The starting design, a 74-residue minibinder, lay with its first helix across a mostly helical surface of the target, an antitoxin VbhA domain-containing protein.

Target sequence: MSDKLDLEAQWPELFTQLDTKKRRAVVQSFAAAWHEGWKPNREDVENLTDYMRGAIDRPEYERRATETAECQRAAPQDIKTV

Starting design: SPAERRMLQIQTLIKILIMELADTYDELFRDMAAPAEDLGGPGEKRRAIRRLKRRAIDLIAQPRDLPEEHAALQ

This is the structural model for those sequences.
């Protein structure tokens, strides 16, 4: 079927340092946002997986979220089914 | 412009709320000895997303700066 979100298949290297429970938490959080119009992209997934694996703390994740939003605003896509 | 800043704030807040949701799922999954499914069925996931959207709107409507230590998971 054509309309599946499979972030682990698309960017498997971003998940290699997460245990199964954290992988599931990441995937389910993005799946929830995807149904509401989030556009899949590597930068958002990398920022969250870096946070969940402990590579960055919450303030740094928030700083990166601001930078990513600024870059992604430059090419906004309409909300669409994936 | 002020409108552009607010749109950036909304986009940023959505990414922060995704982090808060991931923390919530991670905490739930640490209790996986419980036989309950994830966060329940699709309706509970839909409610979590509605909360994300509502929190983003509420935070943008407030005229104050977001505190740096204040995460959206309040």
């Amino acid at each position: 079927m054509s309309d599946k979100l499979d972030l682990e298949a698309q960017w498997p290297e971003l998940f290699t340092q997460l245990d199964t429970k954290k992988r599931r938490a990441v995937v389910q959080s993005f799946a929830a946002a995807w149904h509401e119009g989030w556009k899949p992209n590597r930068e958002d997934v990398e920022n969250l997986t870096d946070y969940m694996r402990g590579a960055i703390d919450r303030p740094e994740y928030e700083r990166r979220a601001t930078e990513t939003a600024e870059c992604q605003r430059a090419a906004p896509q309409d909300i669409k089914t994936v | 412009s002020p409108a552009e800043r607010r749109m950036l704030q909304i986009q940023t807040l959505i990414k922060i709320l995704i982090m808060e949701l991931a923390d919530t799922y991670d905490e739930l999954f640490r209790d996986m000895a419980a036989p309950a499914e994830d966060l329940g069925g699709p309706g509970e996931k839909r409610r979590a997303i509605r909360r994300l959207k509502r929190r983003a709107i509420d935070l943008i409507a407030q005229p104050r700066d977001l505190p740096e230590e204040h995460a959206a998971l309040q």

Midway along that helix, binder Ile18 met target Phe30, and binder Met19 met target Leu48, Tyr51 and Tyr61. Salt bridges flanked this hydrophobic center, joining binder Lys15, Asp23 and Asp26 to target Asp44, Arg58 and Lys22, respectively. The second helix leaned on target Ala32 and Glu36. All structures, and all verdicts on whether an edit strengthened, weakened or preserved binding, came from computation rather than measurement. Each mutant was made from, and compared with, the best design so far, called the template.

## Mutant 1

Leu8 to Gly with Ile49 to Val ranked about level with the starting design, which remained the template. Leu8 had rested against target Ala69, Glu70 and Arg73, a patch glycine only grazed, and Val49 lost the hold on target Ala32 and Glu36. Both sets of contacts appeared dispensable.

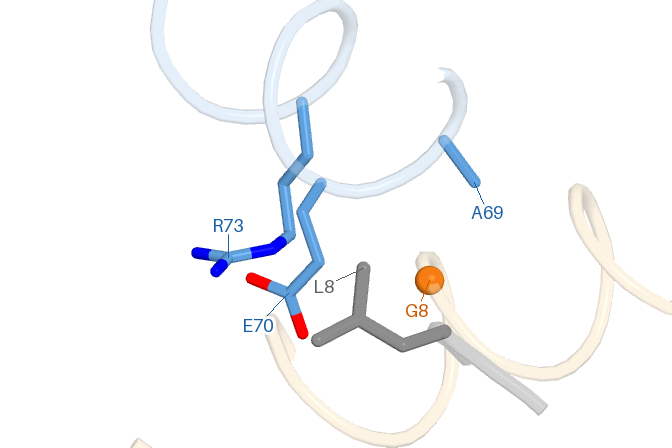
Leu8 to Gly beside target Ala69, Glu70 and Arg73, with the old side chain gray, the new residue orange and target residues blue. Only one of the repeated predictions is pictured each time, with dashes for its possible hydrogen bonds; only those that persist from model to model count as bonds in the text.

## Mutant 2

Predicted affinity fell sharply with Arg30 to Met. Arg30 had sat near the likewise positive target Lys22, so removing its charge might have relieved repulsion, yet the mutant could not be placed reliably. The contacts did not explain the loss.

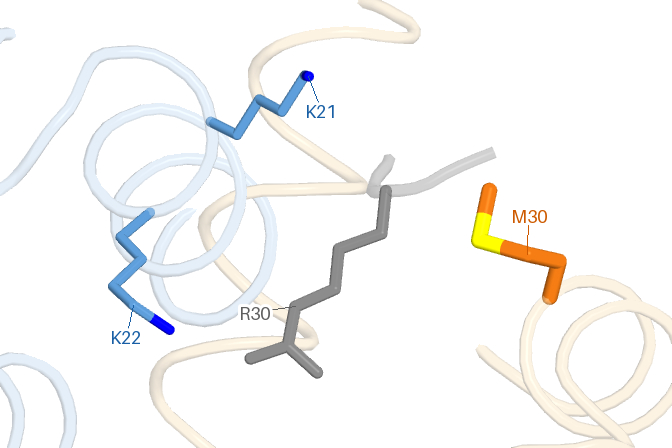
Arg30 to Met, overlaid on the template pose near target Lys21 and Lys22.

## Mutant 3

Thr12 to Ser ranked far lower. Thr12 had packed against target Thr66, whereas the mutant had no dependable binding mode. Serine keeps the hydroxyl but lacks the methyl group, suggesting that this small nonpolar contact mattered.

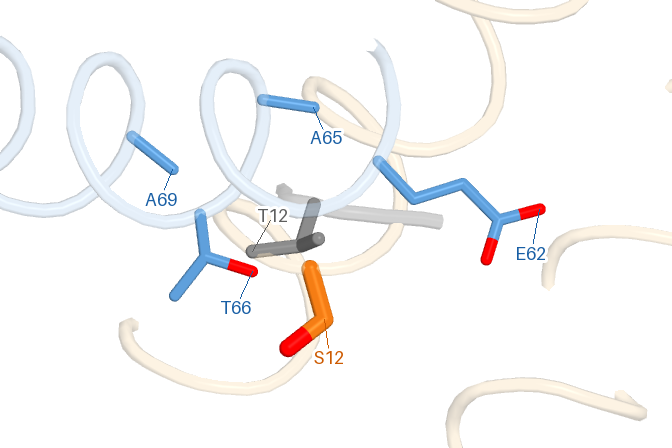
Thr12 to Ser, overlaid on the template pose near target Ala65, Thr66 and Ala69.

## Mutant 4

With Asp23 to Glu and Pro67 to Val, predicted affinity rose greatly, and this mutant became the template. Glu23 kept the hydrogen bond and packing with target Tyr51 but lost the salt bridge to Arg58. Val67 brushed target Glu36, Gly37 and Trp38, where proline had made no lasting contact.

Elsewhere, binder Ile14 gained contact with target Trp38, binder Lys15 lost its packing on target Asp44, and binder Arg30 no longer lay near target Lys22. Removing proline may have steadied the second helix, but neither edit was tested alone.

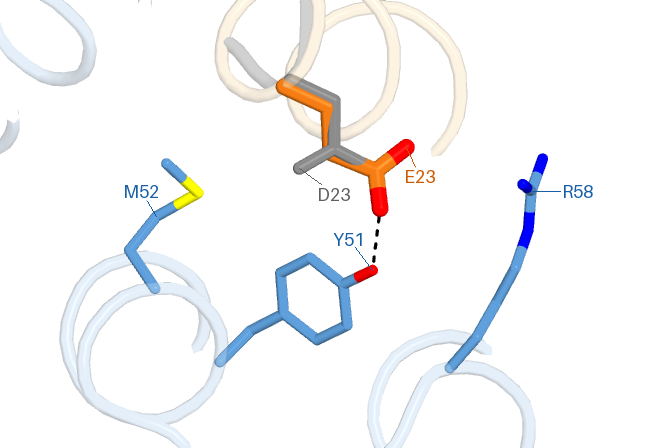
Asp23 to Glu beside target Tyr51, Met52 and Arg58.

## Mutant 5

Phe29 to Glu ranked far below the new template. The ring had lain against target Lys21, Arg24 and Ala25, and without it the pose became uncertain. Despite its positive charges, this patch probably favored a nonpolar partner for its side-chain carbons.

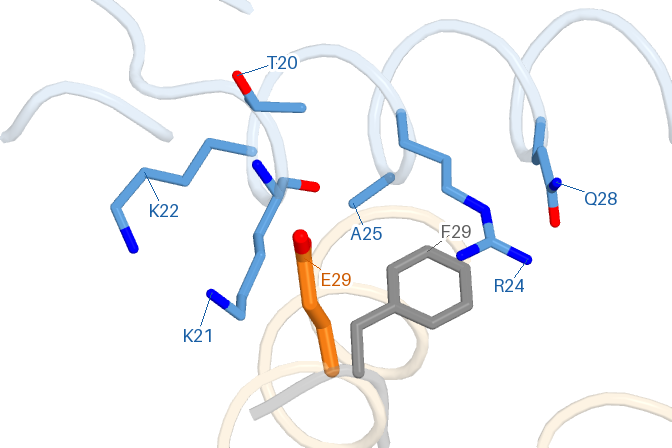
Phe29 to Glu, overlaid on the template pose near target Lys21, Arg24 and Ala25.

## Mutant 6

Leu8 to Trp with Phe29 to Trp brought a steep fall in predicted affinity. Leu8 had touched target Ala69 and Glu70, and Phe29 the patch around target Ala25, but no trustworthy arrangement emerged for the mutant. Either indole, or both, may have been too bulky.

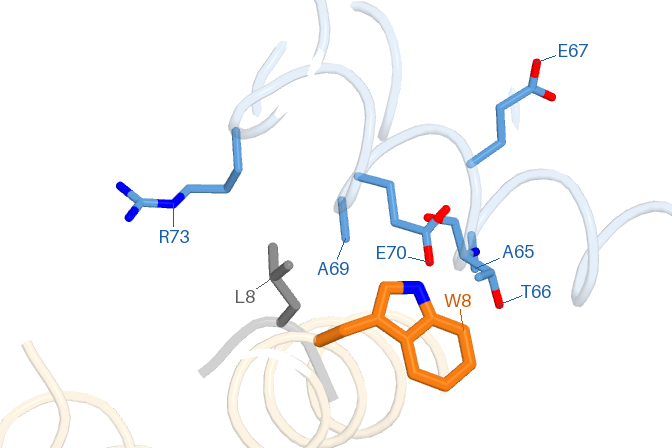
Leu8 to Trp, overlaid on the template pose near target Ala69, Glu70 and Arg73.

## Mutant 7

The pairing of Ile18 to Leu and Tyr25 to Thr ranked much lower. Ile18 had fitted against target Ser29, Phe30, Ala33 and Trp38, while Tyr25 covered target Ala25, Gln28 and Ser29. The mutant found no clear seat, perhaps because of altered branching, the missing ring or both.

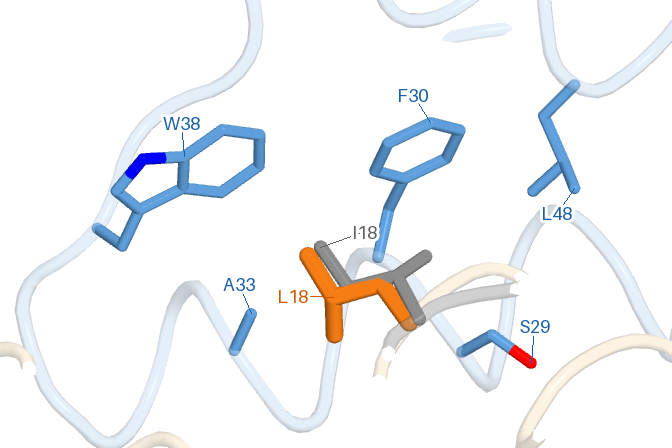
Ile18 to Leu, overlaid on the template pose near target Ser29, Phe30, Ala33 and Trp38.

## Mutant 8

After Ile18 to Thr and Arg64 to Ala, predicted affinity fell heavily. One edit put a hydroxyl at the position facing target Phe30 and Trp38, and the other removed a side chain that had rested on target Glu36. Either could have accounted for the poorly defined complex.

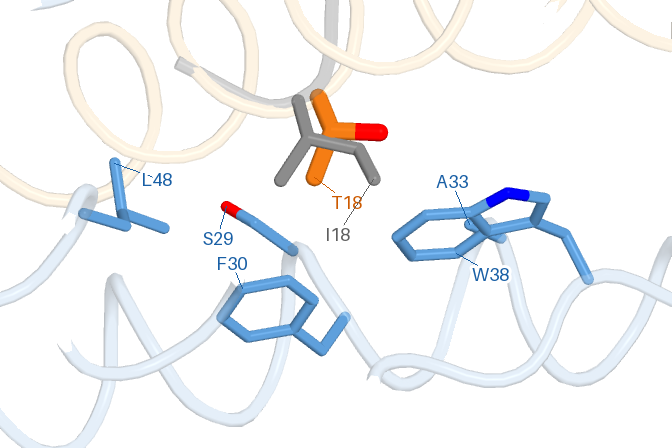
Ile18 to Thr, overlaid on the template pose near target Phe30, Ala33 and Trp38.

## Mutant 9

Glu20 to His left the ranking essentially unchanged and was not kept. A salt bridge with target Arg58 dwindled to a glancing contact, suggesting that the ion pair had contributed little.

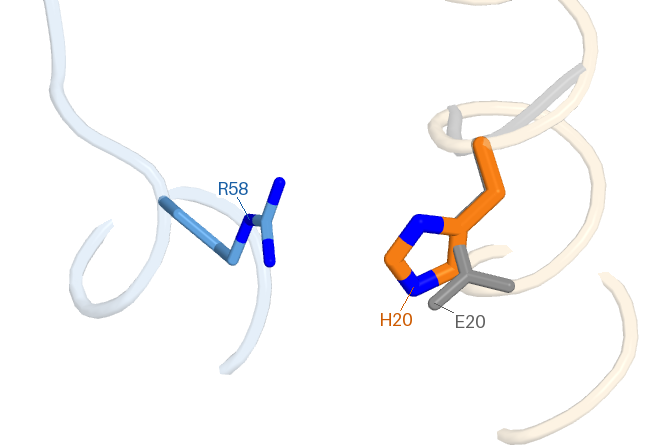
Glu20 to His beside target Arg58.

## Mutant 10

Lys15 to Arg with Ile18 to Val ranked higher, and both edits were carried forward. Arg15 retained the salt bridge to target Asp44 and the backbone hydrogen bond to Tyr61, adding packing on Trp38 and a hydrogen bond to Gln72. The smaller Val18 stayed against target Ser29 and Phe30. Arginine's flat guanidinium group can engage aromatic and polar partners together, a plausible benefit, though the edits were not separated.

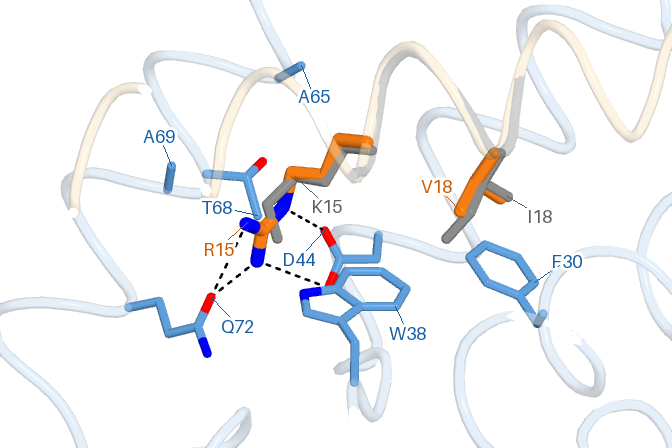
Lys15 to Arg and Ile18 to Val among target Phe30, Trp38, Asp44 and Gln72.

## Mutant 11

Predicted affinity rose with Pro63 to Ile, which joined the template. Proline had made no stable contact, whereas isoleucine reached target Ala33. Binder Glu4 also gained a salt bridge to target Arg73, while binder Arg15 lost contact with target Thr68. New packing, a more regular second helix or both may have helped.

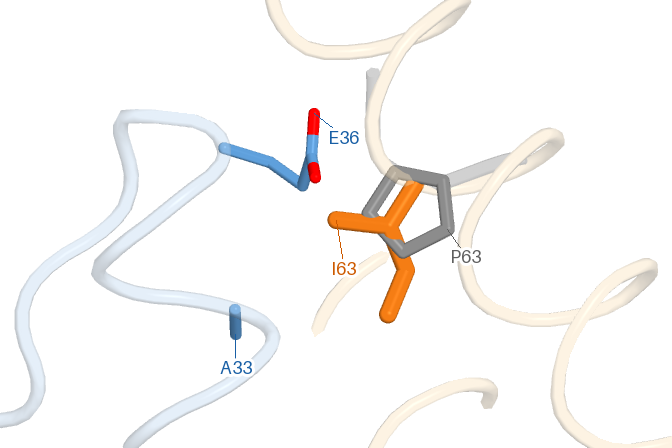
Pro63 to Ile beside target Ala33 and Glu36.

## Mutant 12

Thr12 to Val with Glu37 to Ala ranked about the same, so the template stood. Val12 still met target Thr66, and binder loop position 37 remained without a steady partner. Contacts with target Val82 appeared as binder Glu4 lost its salt bridge. Read alongside serine, valine suggested that threonine's branched shape mattered more than its hydroxyl.

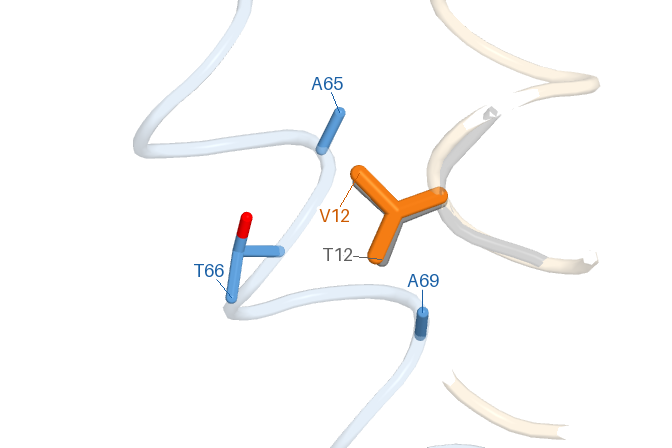
Thr12 to Val beside target Ala65, Thr66 and Ala69.

## Mutant 13

Combining Gln11 to Tyr with Thr12 to Met sent the design far lower in rank. Gln11 had skimmed target Ala69 and Arg73, and Thr12 had met target Thr66. The binder now sat differently, with Tyr11 on target Ala32 and Met12 on target Ser29 and Phe30, possibly because the original arrangement could not house the larger side chains.

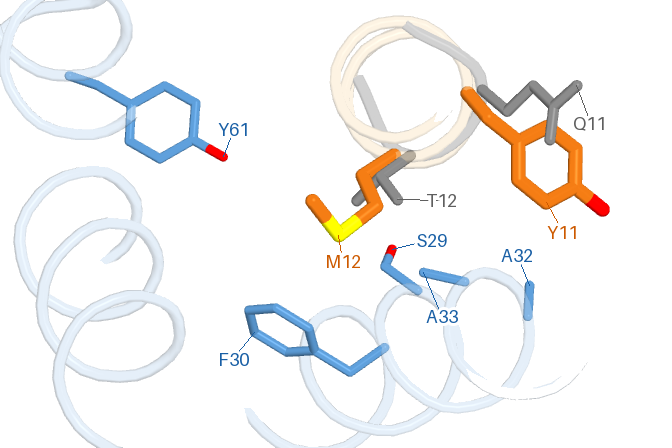
Thr12 to Met and Gln11 to Tyr near target Ser29, Phe30 and Ala32, with the old binder overlaid on the new pose.

## Mutant 14

Predicted affinity held roughly steady with Glu23 to Lys, which was not adopted. Lysine still packed against target Tyr51, but lost the hydrogen bond and brought positive charge near target Arg58. Binder Asp26 gained packing on target Lys22. Contact with the tyrosine ring seemed to count for more than charge.

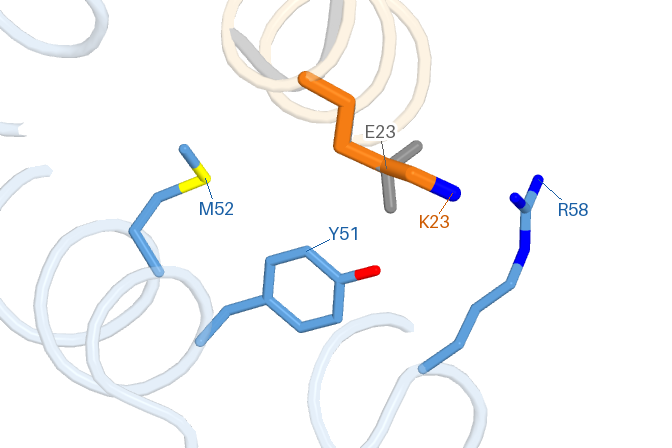
Glu23 to Lys beside target Tyr51, Met52 and Arg58.

## Mutant 15

Leu21 to Ile ranked alongside the template without replacing it. Both isomers rested on target Ser29. Binder Val18 added a backbone hydrogen bond to that serine and binder Arg15 regained target Thr68, to no evident benefit.

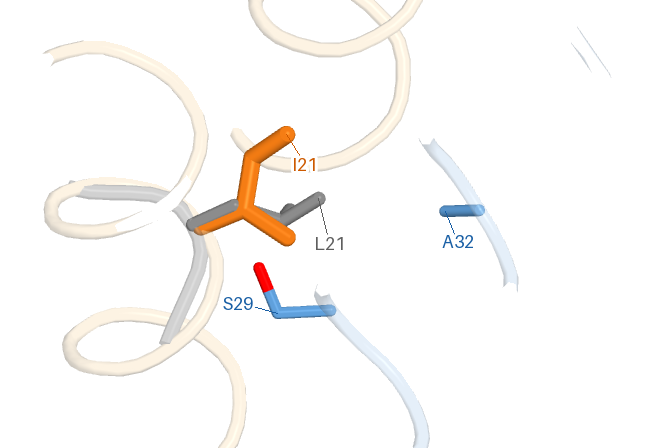
Leu21 to Ile beside target Ser29 and Ala32.

## Mutant 16

Leu21 to Val made little difference to predicted affinity and was set aside. The shorter side chain still reached target Ser29, the Val18 backbone hydrogen bond reappeared, and binder Gln11 and Ile14 touched target Val82. Position 21 seemed tolerant of different aliphatic shapes.

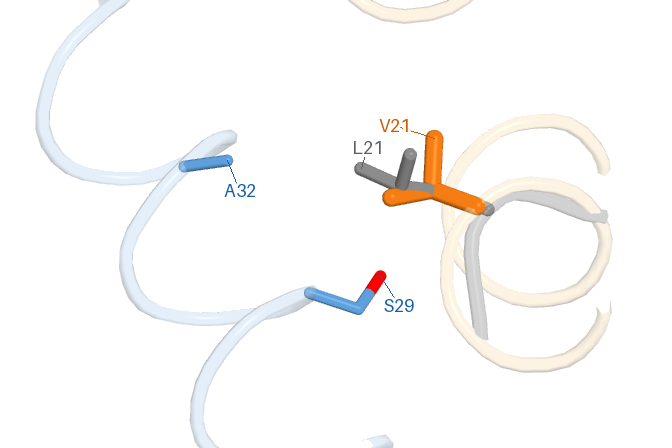
Leu21 to Val beside target Ser29 and Ala32.

## Mutant 17

With Asp26 to Tyr and Glu44 to Pro, the ranking scarcely moved, and the template stayed. Tyr26 exchanged the salt bridge to target Lys22 for packing on Lys21 and Lys22 while retaining Met52, perhaps an even trade. Binder position 44 had no persistent target contact in either form, and binder Val67 and His70 picked up target Val82.

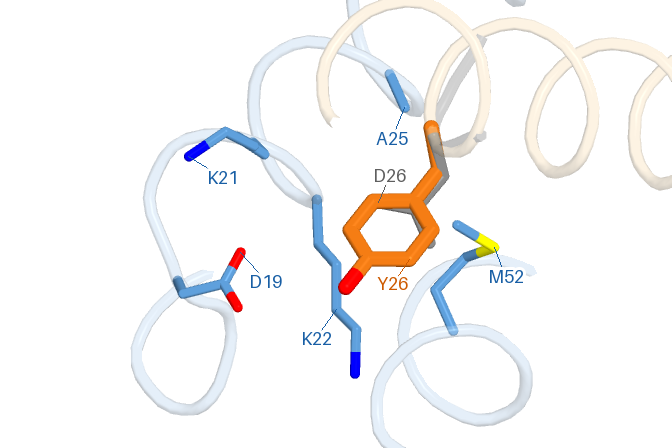
Asp26 to Tyr beside target Lys21, Lys22 and Met52.

## Mutant 18

Glu4 to His with Ile63 to Gln ranked about equal, and neither was retained. His4 only grazed target Arg73, losing the salt bridge, while Gln63 still met target Ala33. The backbone hydrogen bond to target Ser29 passed from binder Ala22 to Val18. The earlier gain at position 63 apparently did not require a strongly hydrophobic residue.

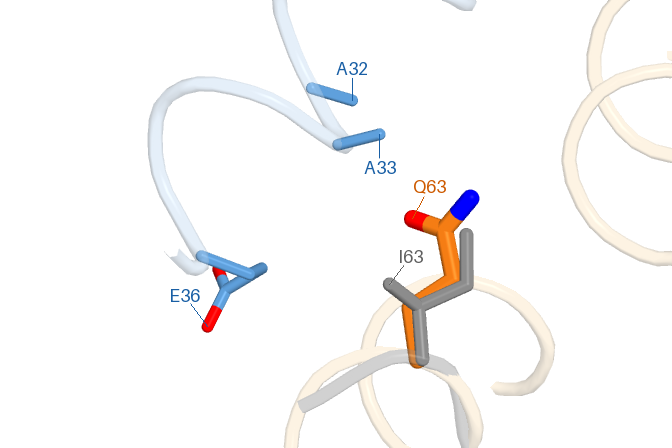
Ile63 to Gln beside target Ala32, Ala33 and Glu36.

## Mutant 19

Asp26 to Trp with Val67 to Ala left predicted affinity much as it was, and the template remained. Like tyrosine, Trp26 replaced the salt bridge with packing across target Lys21 and Lys22 and kept Met52. Ala67 lost target Gly37 and only brushed Glu36, hinting that valine's contact was not essential.

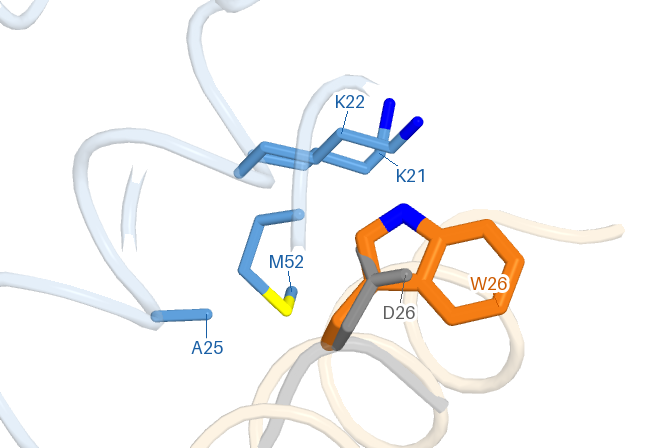
Asp26 to Trp beside target Lys21, Lys22 and Met52.

## The final design and the target's preferences

Mutant 11 was the overall best and ranked far higher than the start. It carried Lys15 to Arg, Ile18 to Val, Asp23 to Glu, Pro63 to Ile and Pro67 to Val.

Final design: SPAERRMLQIQTLIRILVMELAETYDELFRDMAAPAEDLGGPGEKRRAIRRLKRRAIDLIAQIRDLVEEHAALQ

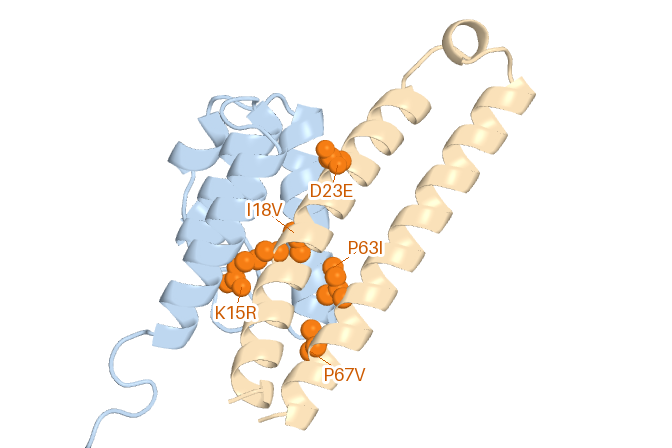
The final complex, with the target pale blue, the binder pale orange and side chains that differ from the start as orange spheres.

In this confidently modelled complex, the first helix carried most of the interface. Binder Val18, Met19 and Ala22 covered target Phe30, Trp38, Leu48, Tyr51 and Met52, although positions 19 and 22 were never varied. The second helix now met target Ala32, Ala33, Glu36 and Gly37 through binder Ile60, Ile63, Arg64 and Val67.

The predictions favored a binder with a small branched residue at 12, arginine at 15 paired with valine at 18, phenylalanine at 29, arginine over methionine at 30, and replacement of the prolines at 63 and 67. They allowed several aliphatic residues at 21, a long side chain of either charge at 23, and aspartate or an aromatic ring at 26. They argued against serine at 12 and glutamate at 29. On the evidence of paired edits only, they also disfavored extra bulk at 11 and 12, tryptophans at 8 and 29, and leucine or threonine at 18 combined with trimming Tyr25 or Arg64, respectively.